# Editing a nanobody against a DUF1659 domain-containing protein

The target is a DUF1659 domain-containing protein from an uncultured Phascolarctobacterium species.

Target sequence: MAAEKTLIYRSVSLEVPYSTDGEGNPVCVNRSVGKVNPEATDDVLYEAVTKLATLMDKQPNKIIISEKHELAESL

Starting nanobody, numbered sequentially: QVQLVESGGGLVQPGGSLRLSCAASRSISDFLIMGWYRQAPGKERESVASHFHGFVPEYADSVKGRFTISRDNAKNTVYLQMNSLKPEDTAVYYCTTIDRFTGEESWGQGTQVTVSS

Predicted starting complex, target first:
């Protein structure tokens, strides 16, 4: 029988400028936003997160979506 | 400015339930974040429940599984359903919002919840 993955949840994080190291290179951190409502579309998430970003001192470089799946036998 | 009015507090026995309401003076679709905070005498205010638009609601560990935040867009009202109440839940509960466009934070006047025999 074949295997199938099933989405458990999605989450969003932001890559945000944080500091520079001792050699002057930029250092970024990932800041967790939260778990996504299953009914939310990517367009809804982007709008909400970019509006949140307008309130931040430093703008995020990236909006990252992470997905967690269960791998199980599909019968 | 948005005005927030909490109601539904009161005295309840341990194990009981209450539902708090927060009526907003304008459409709650204008808020990026809606939430509930509480403050017990002599303690710092703490976040109880929050809802960021598009995301799963988040709860303090001490209330998870017992409290539920929800809303009714037609009534411009946010709710906090509190089940299995404990004496430790005794506090003034405040409704809070973050405006989607300005980032302005607003707070209600609070409603007292007392859990005691």
């Amino acid at each position: 029988m074949a295997a199938e993955k099933t989405l458990i949840y999605r989450s969003v994080s932001l890559e945000v400028p944080y500091s520079t190291d001792g050699e002057g290179n930029p250092v970024c951190v990932n800041r967790s936003v939260g778990k996504v409502n299953p009914e939310a579309t990517d367009d809804v998430l982007y709008e909400a997160v970019t509006k949140l970003a307008t309130l931040m001192d430093k703008q995020p470089n990236k909006i990252i979506i992470s997905e967690k799946h269960e791998l199980a036998e599909s019968l | 400015q948005v005005q927030l009015v909490e109601s539904g507090g009161g005295l309840v026995q341990p194990g009981g339930s209450l539902r708090l309401s927060c009526a907003a003076s304008r459409s709650i679709s204008d808020f990026l974040i809606m939430g509930w905070y509480r403050q017990a005498p002599g303690k710092e205010r703490e976040s109880v429940a929050s809802h960021f638009h598009g995301f799963v609601p988040e709860y303090a560990d001490s209330v998870k599984g017992r409290f539920t935040i929800s809303r009714d867009n037609a009534k411009n009202t946010v709710y906090l359903q509190m089940n299995s109440l404990k004496p430790e839940d005794t506090a003034v509960y405040y409704c809070t919002t973050i405006d989607r466009f300005t980032g302005e934070e607003s707070w209600g006047q609070g409603t007292q919840v007392t859990v005691s025999s």

All structures and binding effects here are computed, not measured.

## Mutant 1

Problem: L32R with G54L: keep or toss?

Solution: Toss; predicted binding worsens sharply. In CDR1, L32 packs against the target's helical A48, K51 and L52, while the backbone of CDR2's G54 hydrogen-bonds to target N37. The mutant has no reliable placement. Arginine may be repelled by K51, or leucine may crowd glycine's spot.

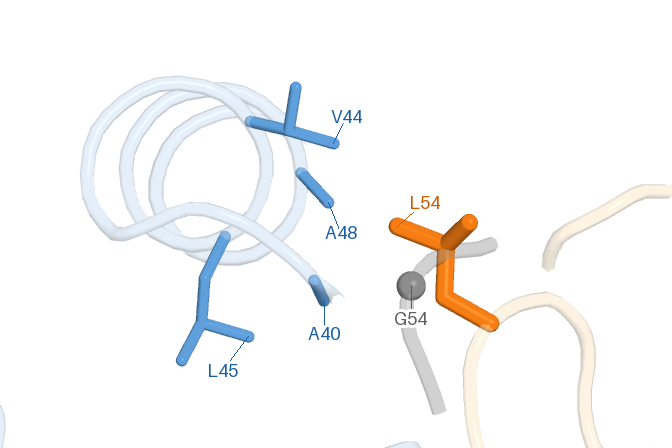
G54L near target A40, V44, L45 and A48, with the old side chain gray, the new orange and target residues blue. The close-ups each come from a single predicted structure, whose polar contacts are dashed; a bond that most other predictions lack is treated as absent in the text.

## Mutant 2

Problem: Do L32M and T102I improve the fit to the target?

Solution: No, predicted binding is far worse, and the pose becomes uncertain. Methionine is hydrophobic but may fit the helix less snugly than branched L32. CDR3's T102 only grazes target L55, yet either edit could be responsible.

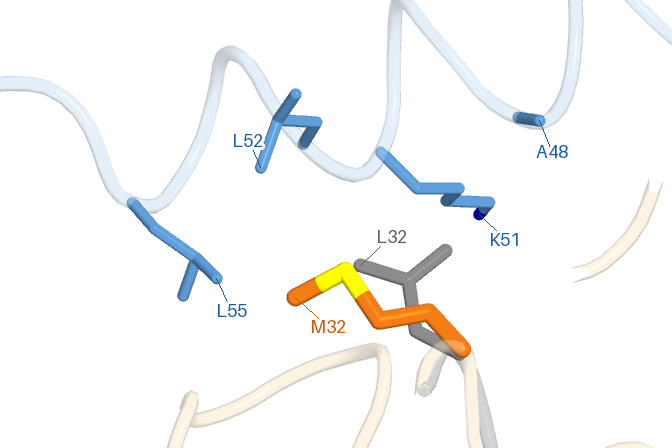
L32M beside target A48, K51, L52 and L55.

## Mutant 3

Problem: Are L32R and F55V a worry or a help for binding?

Solution: A worry; binding is predicted to fall steeply, with no dependable pose. CDR2's F55 nestles among the target's V12, V33, G34, K35, V36, L45 and V49. Valine probably underfills this largely hydrophobic pocket, though the charge at binder position 32 may also hurt.

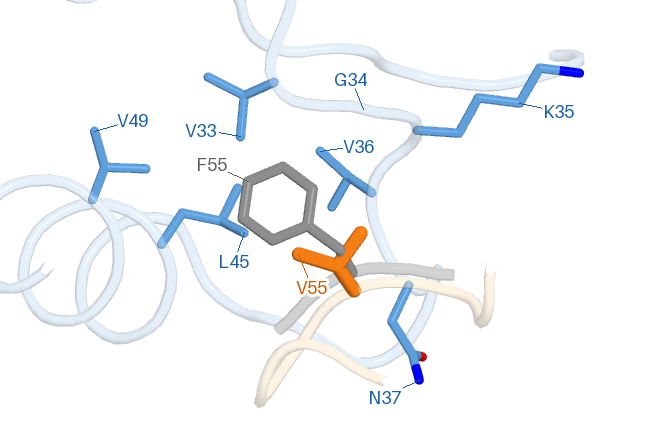
F55V overlaid on the earlier pose, with target V33 to N37, L45 and V49.

## Mutant 4

Problem: Do E58P and I98T hold the target more firmly than the best design so far?

Solution: No, much less firmly in the prediction, and docking is uncertain. CDR2's E58 brushes target V33 and G34, and CDR3's I98 brushes target L55. Such light contacts do not explain the loss; proline might distort the binder's backbone.

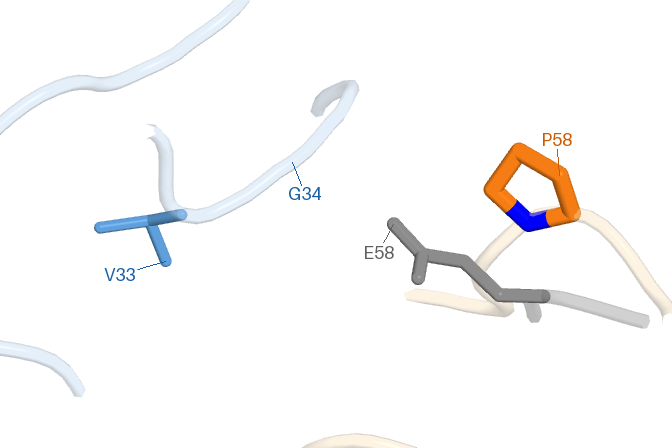
E58P overlaid on the earlier pose, with target V33 and G34.

## Mutant 5

Problem: Is R100W one to keep or toss?

Solution: Toss; predicted binding drops heavily. CDR3's R100 packs against target K51 despite their shared positive charge. Tryptophan removes that repulsion, yet leaves no trustworthy pose. A flexible, polar side chain may suit this spot better than a bulky ring.

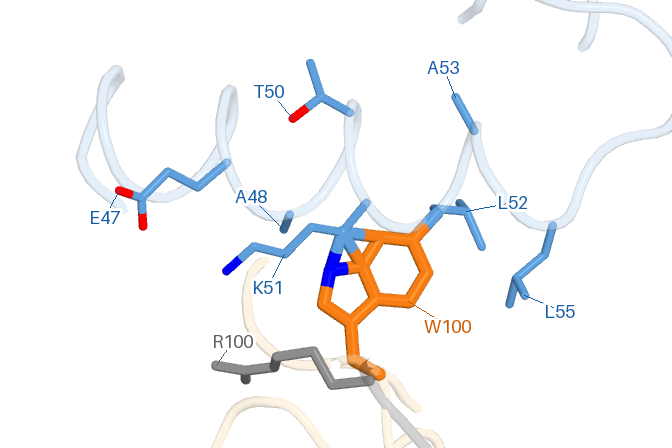
R100W near target E47, A48, K51 and L55.

## Mutant 6

Problem: Do F55L and R100Q make the surfaces more complementary?

Solution: No, modelled binding worsens greatly, and the binder has no clear placement. Leucine may fill the pocket less fully than F55's ring, while glutamine shortens and neutralizes the side chain beside target K51. Their effects cannot be separated.

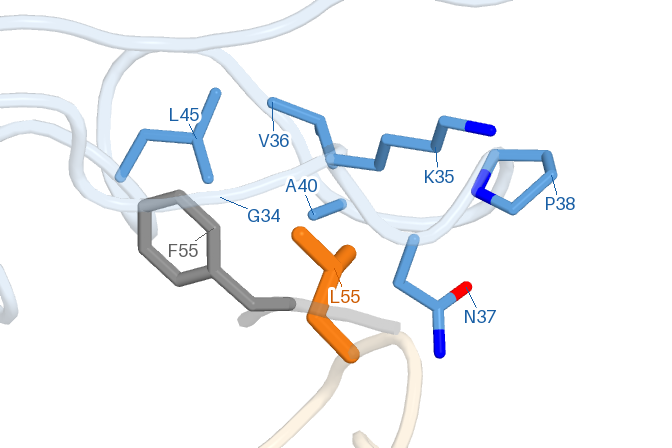
F55L overlaid on the earlier pose, with target G34 to P38, A40 and L45.

## Mutant 7

Problem: Should F55Y raise concern or hope for binding?

Solution: Concern; predicted binding is far weaker, without a credible pose. Tyrosine adds only a hydroxyl, so the target's pocket seems to lack either room or a hydrogen-bond partner for it.

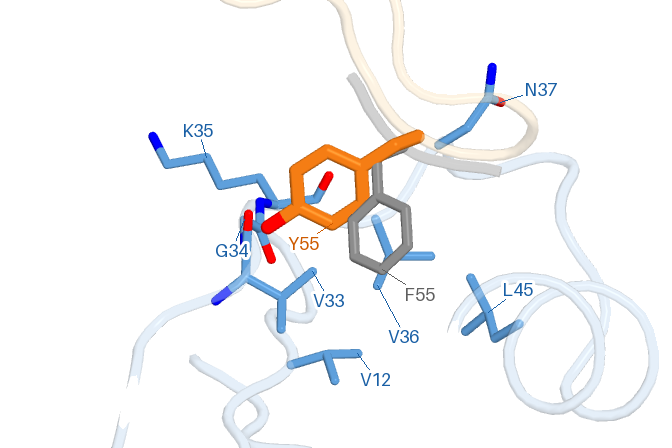
F55Y overlaid on the earlier pose, with target V12, V33 to N37 and L45.

## Mutant 8

Problem: Does F101G grip the target more firmly than the best design so far?

Solution: No, about as firmly, by prediction. This CDR3 position skims target K51 with or without its ring, which apparently contributes little. The edit is not kept.

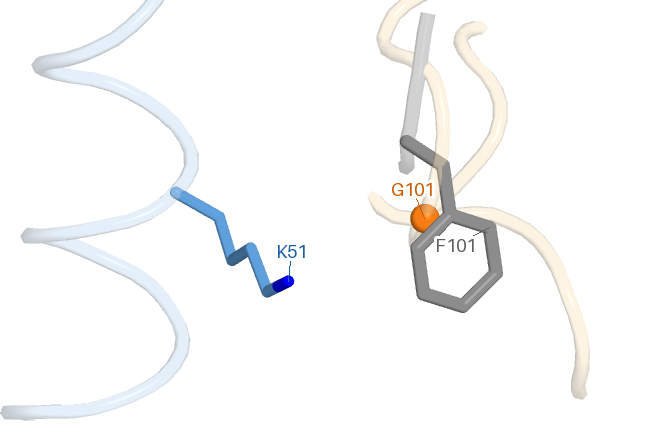
F101G beside target K51.

## Mutant 9

Problem: H53R with F101Y: keep or toss?

Solution: Keep both; predicted binding improves. CDR2's H53 packs against target V44, whereas R53 only brushes V44 and A48. The binder's Y101 turns a glancing contact with target K51 into a hydrogen bond involving the backbone. That bond may outweigh the lost packing, but neither edit is tested alone.

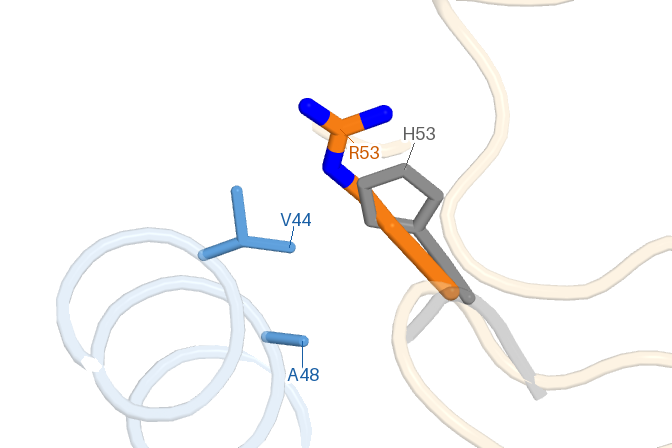
H53R beside target V44 and A48.

## Mutant 10

Problem: Does V56L improve complementarity at the interface?

Solution: Yes, predicted binding improves, and the edit stays. CDR2's V56 packs against target K35 and pairs with it through a backbone hydrogen bond. Leucine preserves both and also reaches target N37, so its extra length probably explains the gain.

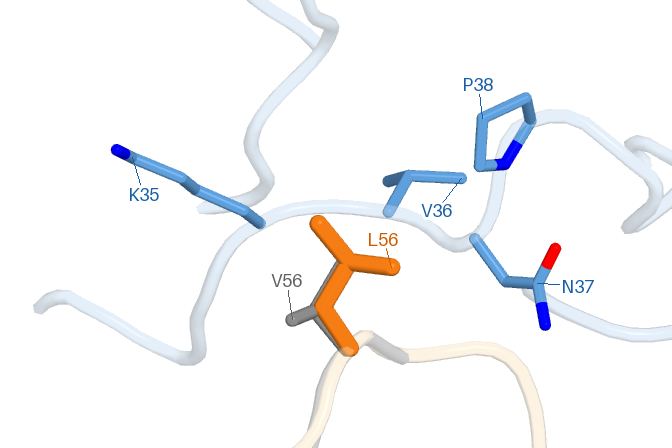
V56L beside target K35, V36, N37 and P38.

## Mutant 11

Problem: Are I33L and T102F cause for worry or welcome?

Solution: Worry; computed binding is much poorer. CDR1's I33 lightly touches target L52, and the binder's T102 now grazes target K51. Neither replacement keeps a stable contact. These small losses hardly explain the drop, which might reflect altered loop shapes.

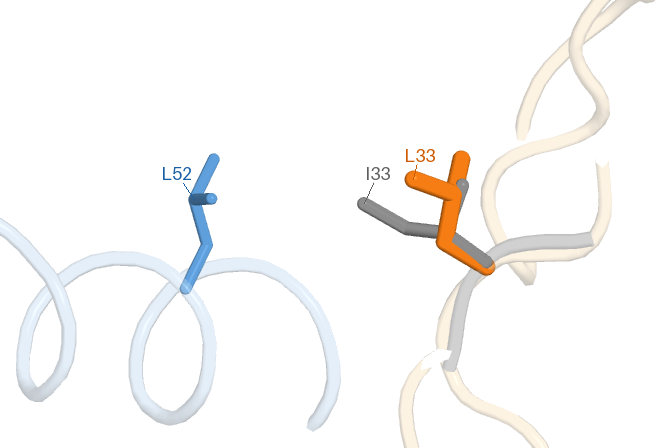
I33L near target L52.

## Mutant 12

Problem: Do L32F and L56Y bind more firmly than the best design so far?

Solution: No, far less firmly in the model, with no settled pose. Rings replace the leucines lying against the target's helix and its K35 and N37. Either could be too bulky.

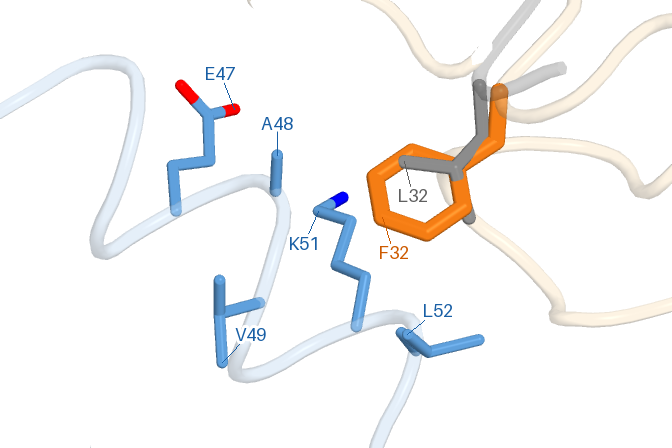
L32F beside target E47, A48, V49, K51 and L52.

## Mutant 13

Problem: Is I28L one to keep or toss?

Solution: Either; predicted binding is essentially unaffected. Neither side chain at this CDR1 position makes lasting contact with the target. The binder retains I28.

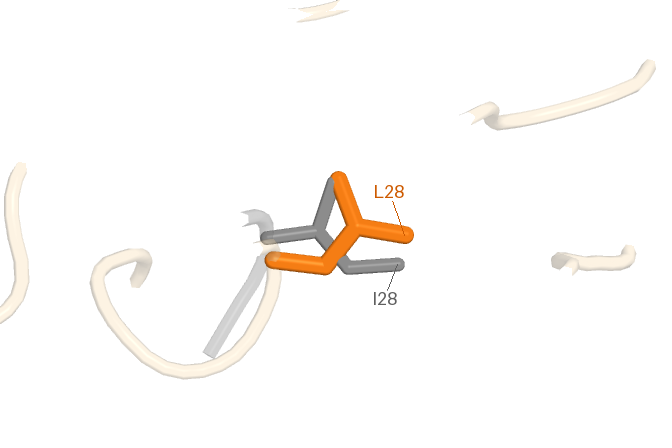
I28L, with no target residue close enough to show.

## Mutant 14

Problem: Do I98R and G103L improve the fit to the target?

Solution: Yes, predicted binding improves, and both are carried forward. These CDR3 positions go from grazing target L55 to packing against it, plausibly through arginine's long hydrocarbon stem and leucine's added bulk. The backbone hydrogen bond to target K51 also passes from the binder's Y101 to R100, bringing like charges close. The credit cannot be divided between the edits.

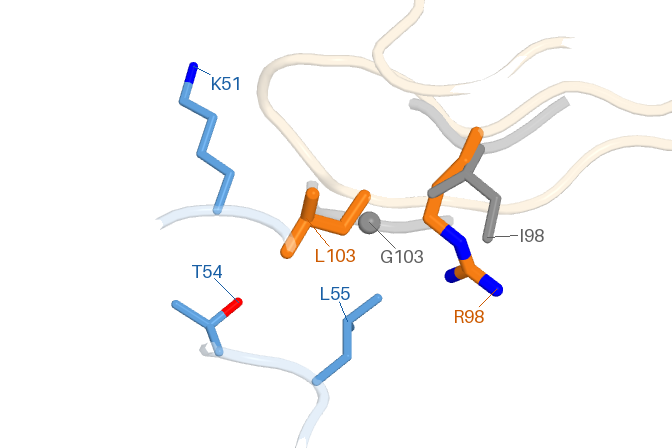
G103L and I98R beside target K51, T54 and L55.

## Mutant 15

Problem: Are R53V and L103S a worry or a help for binding?

Solution: A worry; binding is predicted to worsen markedly. The binder's R53 brushes target V44, E47 and A48, but valine reaches only A48. Serine trades L103's packing on target L55 for faint contact with T54 and L55. The binder's R100 also loses its hydrogen bond to target K51, suggesting a looser CDR3, though either edit may contribute.

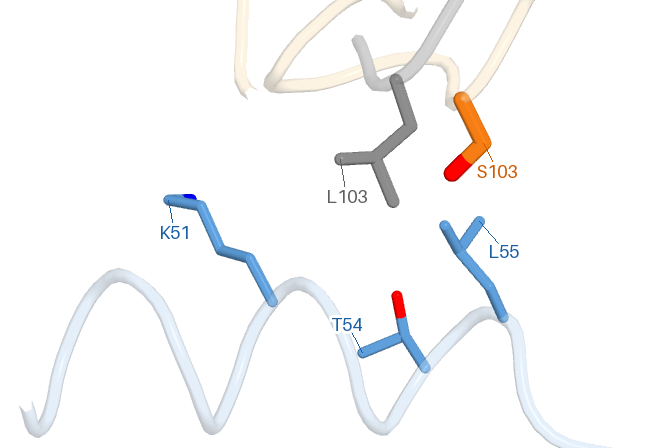
L103S beside target K51, T54 and L55.

## Mutant 16

Problem: Do I33P and F55S hold the target more firmly than the best design so far?

Solution: No, predicted binding is far weaker, and no reliable pose emerges. Small, polar serine probably leaves F55's pocket largely empty. Proline may also distort CDR1 where I33 grazes target L52.

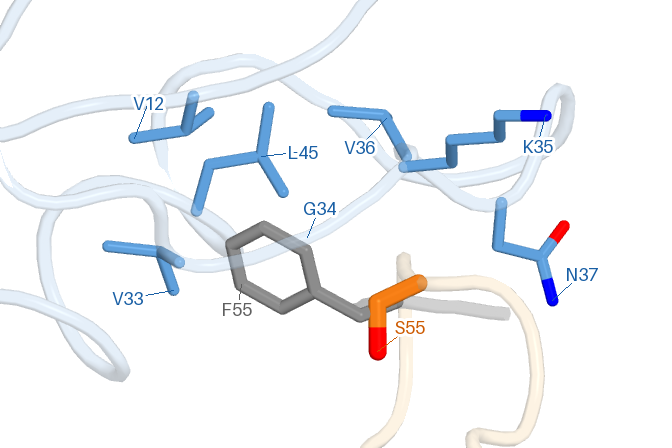
F55S overlaid on the earlier pose, with target V12, V33 to N37 and L45.

## What the target wants

The best design is mutant 14, carrying H53R, V56L, I98R, F101Y and G103L. It is predicted to bind far better than the start, with a confidently modelled interface.

Final sequence: QVQLVESGGGLVQPGGSLRLSCAASRSISDFLIMGWYRQAPGKERESVASHFRGFLPEYADSVKGRFTISRDNAKNTVYLQMNSLKPEDTAVYYCTTRDRYTLEESWGQGTQVTVSS

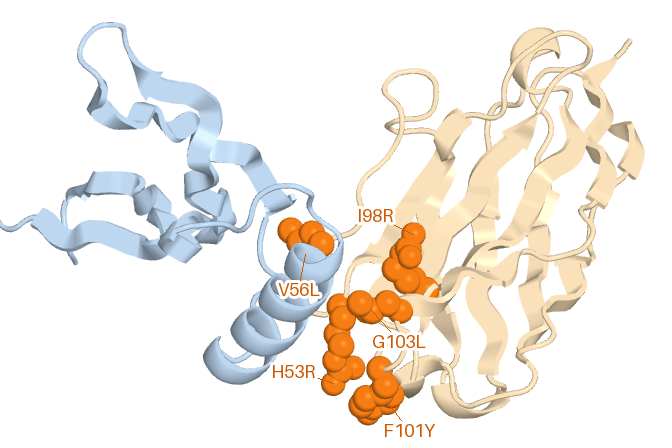
The final complex, with the target pale blue, the binder pale orange and changed side chains as orange spheres.

The predictions favor a hydrophobic core from CDR2: F55 in the pocket between the target's strands and helix, and F52 against target V33, A48, V49 and L52. Alongside, the binder's G54 and L56 make backbone hydrogen bonds to target N37 and K35, with leucine preferred over valine at 56.

Along the target's helix, they favor binder L32 against A48 and K51, and the long side chains of R98 and L103 against L55. The binder's R100 hydrogen-bonds to target K51 and forms a salt bridge with target E47, which may offset the nearby like charge.

The clearest edits to avoid are F55Y and R100W, each predicted to be damaging alone. Smaller residues at binder position 55, replacements for L32, prolines at 33 or 58, and serine at 103 also fare badly, but only ever alongside another edit, so their individual costs remain uncertain.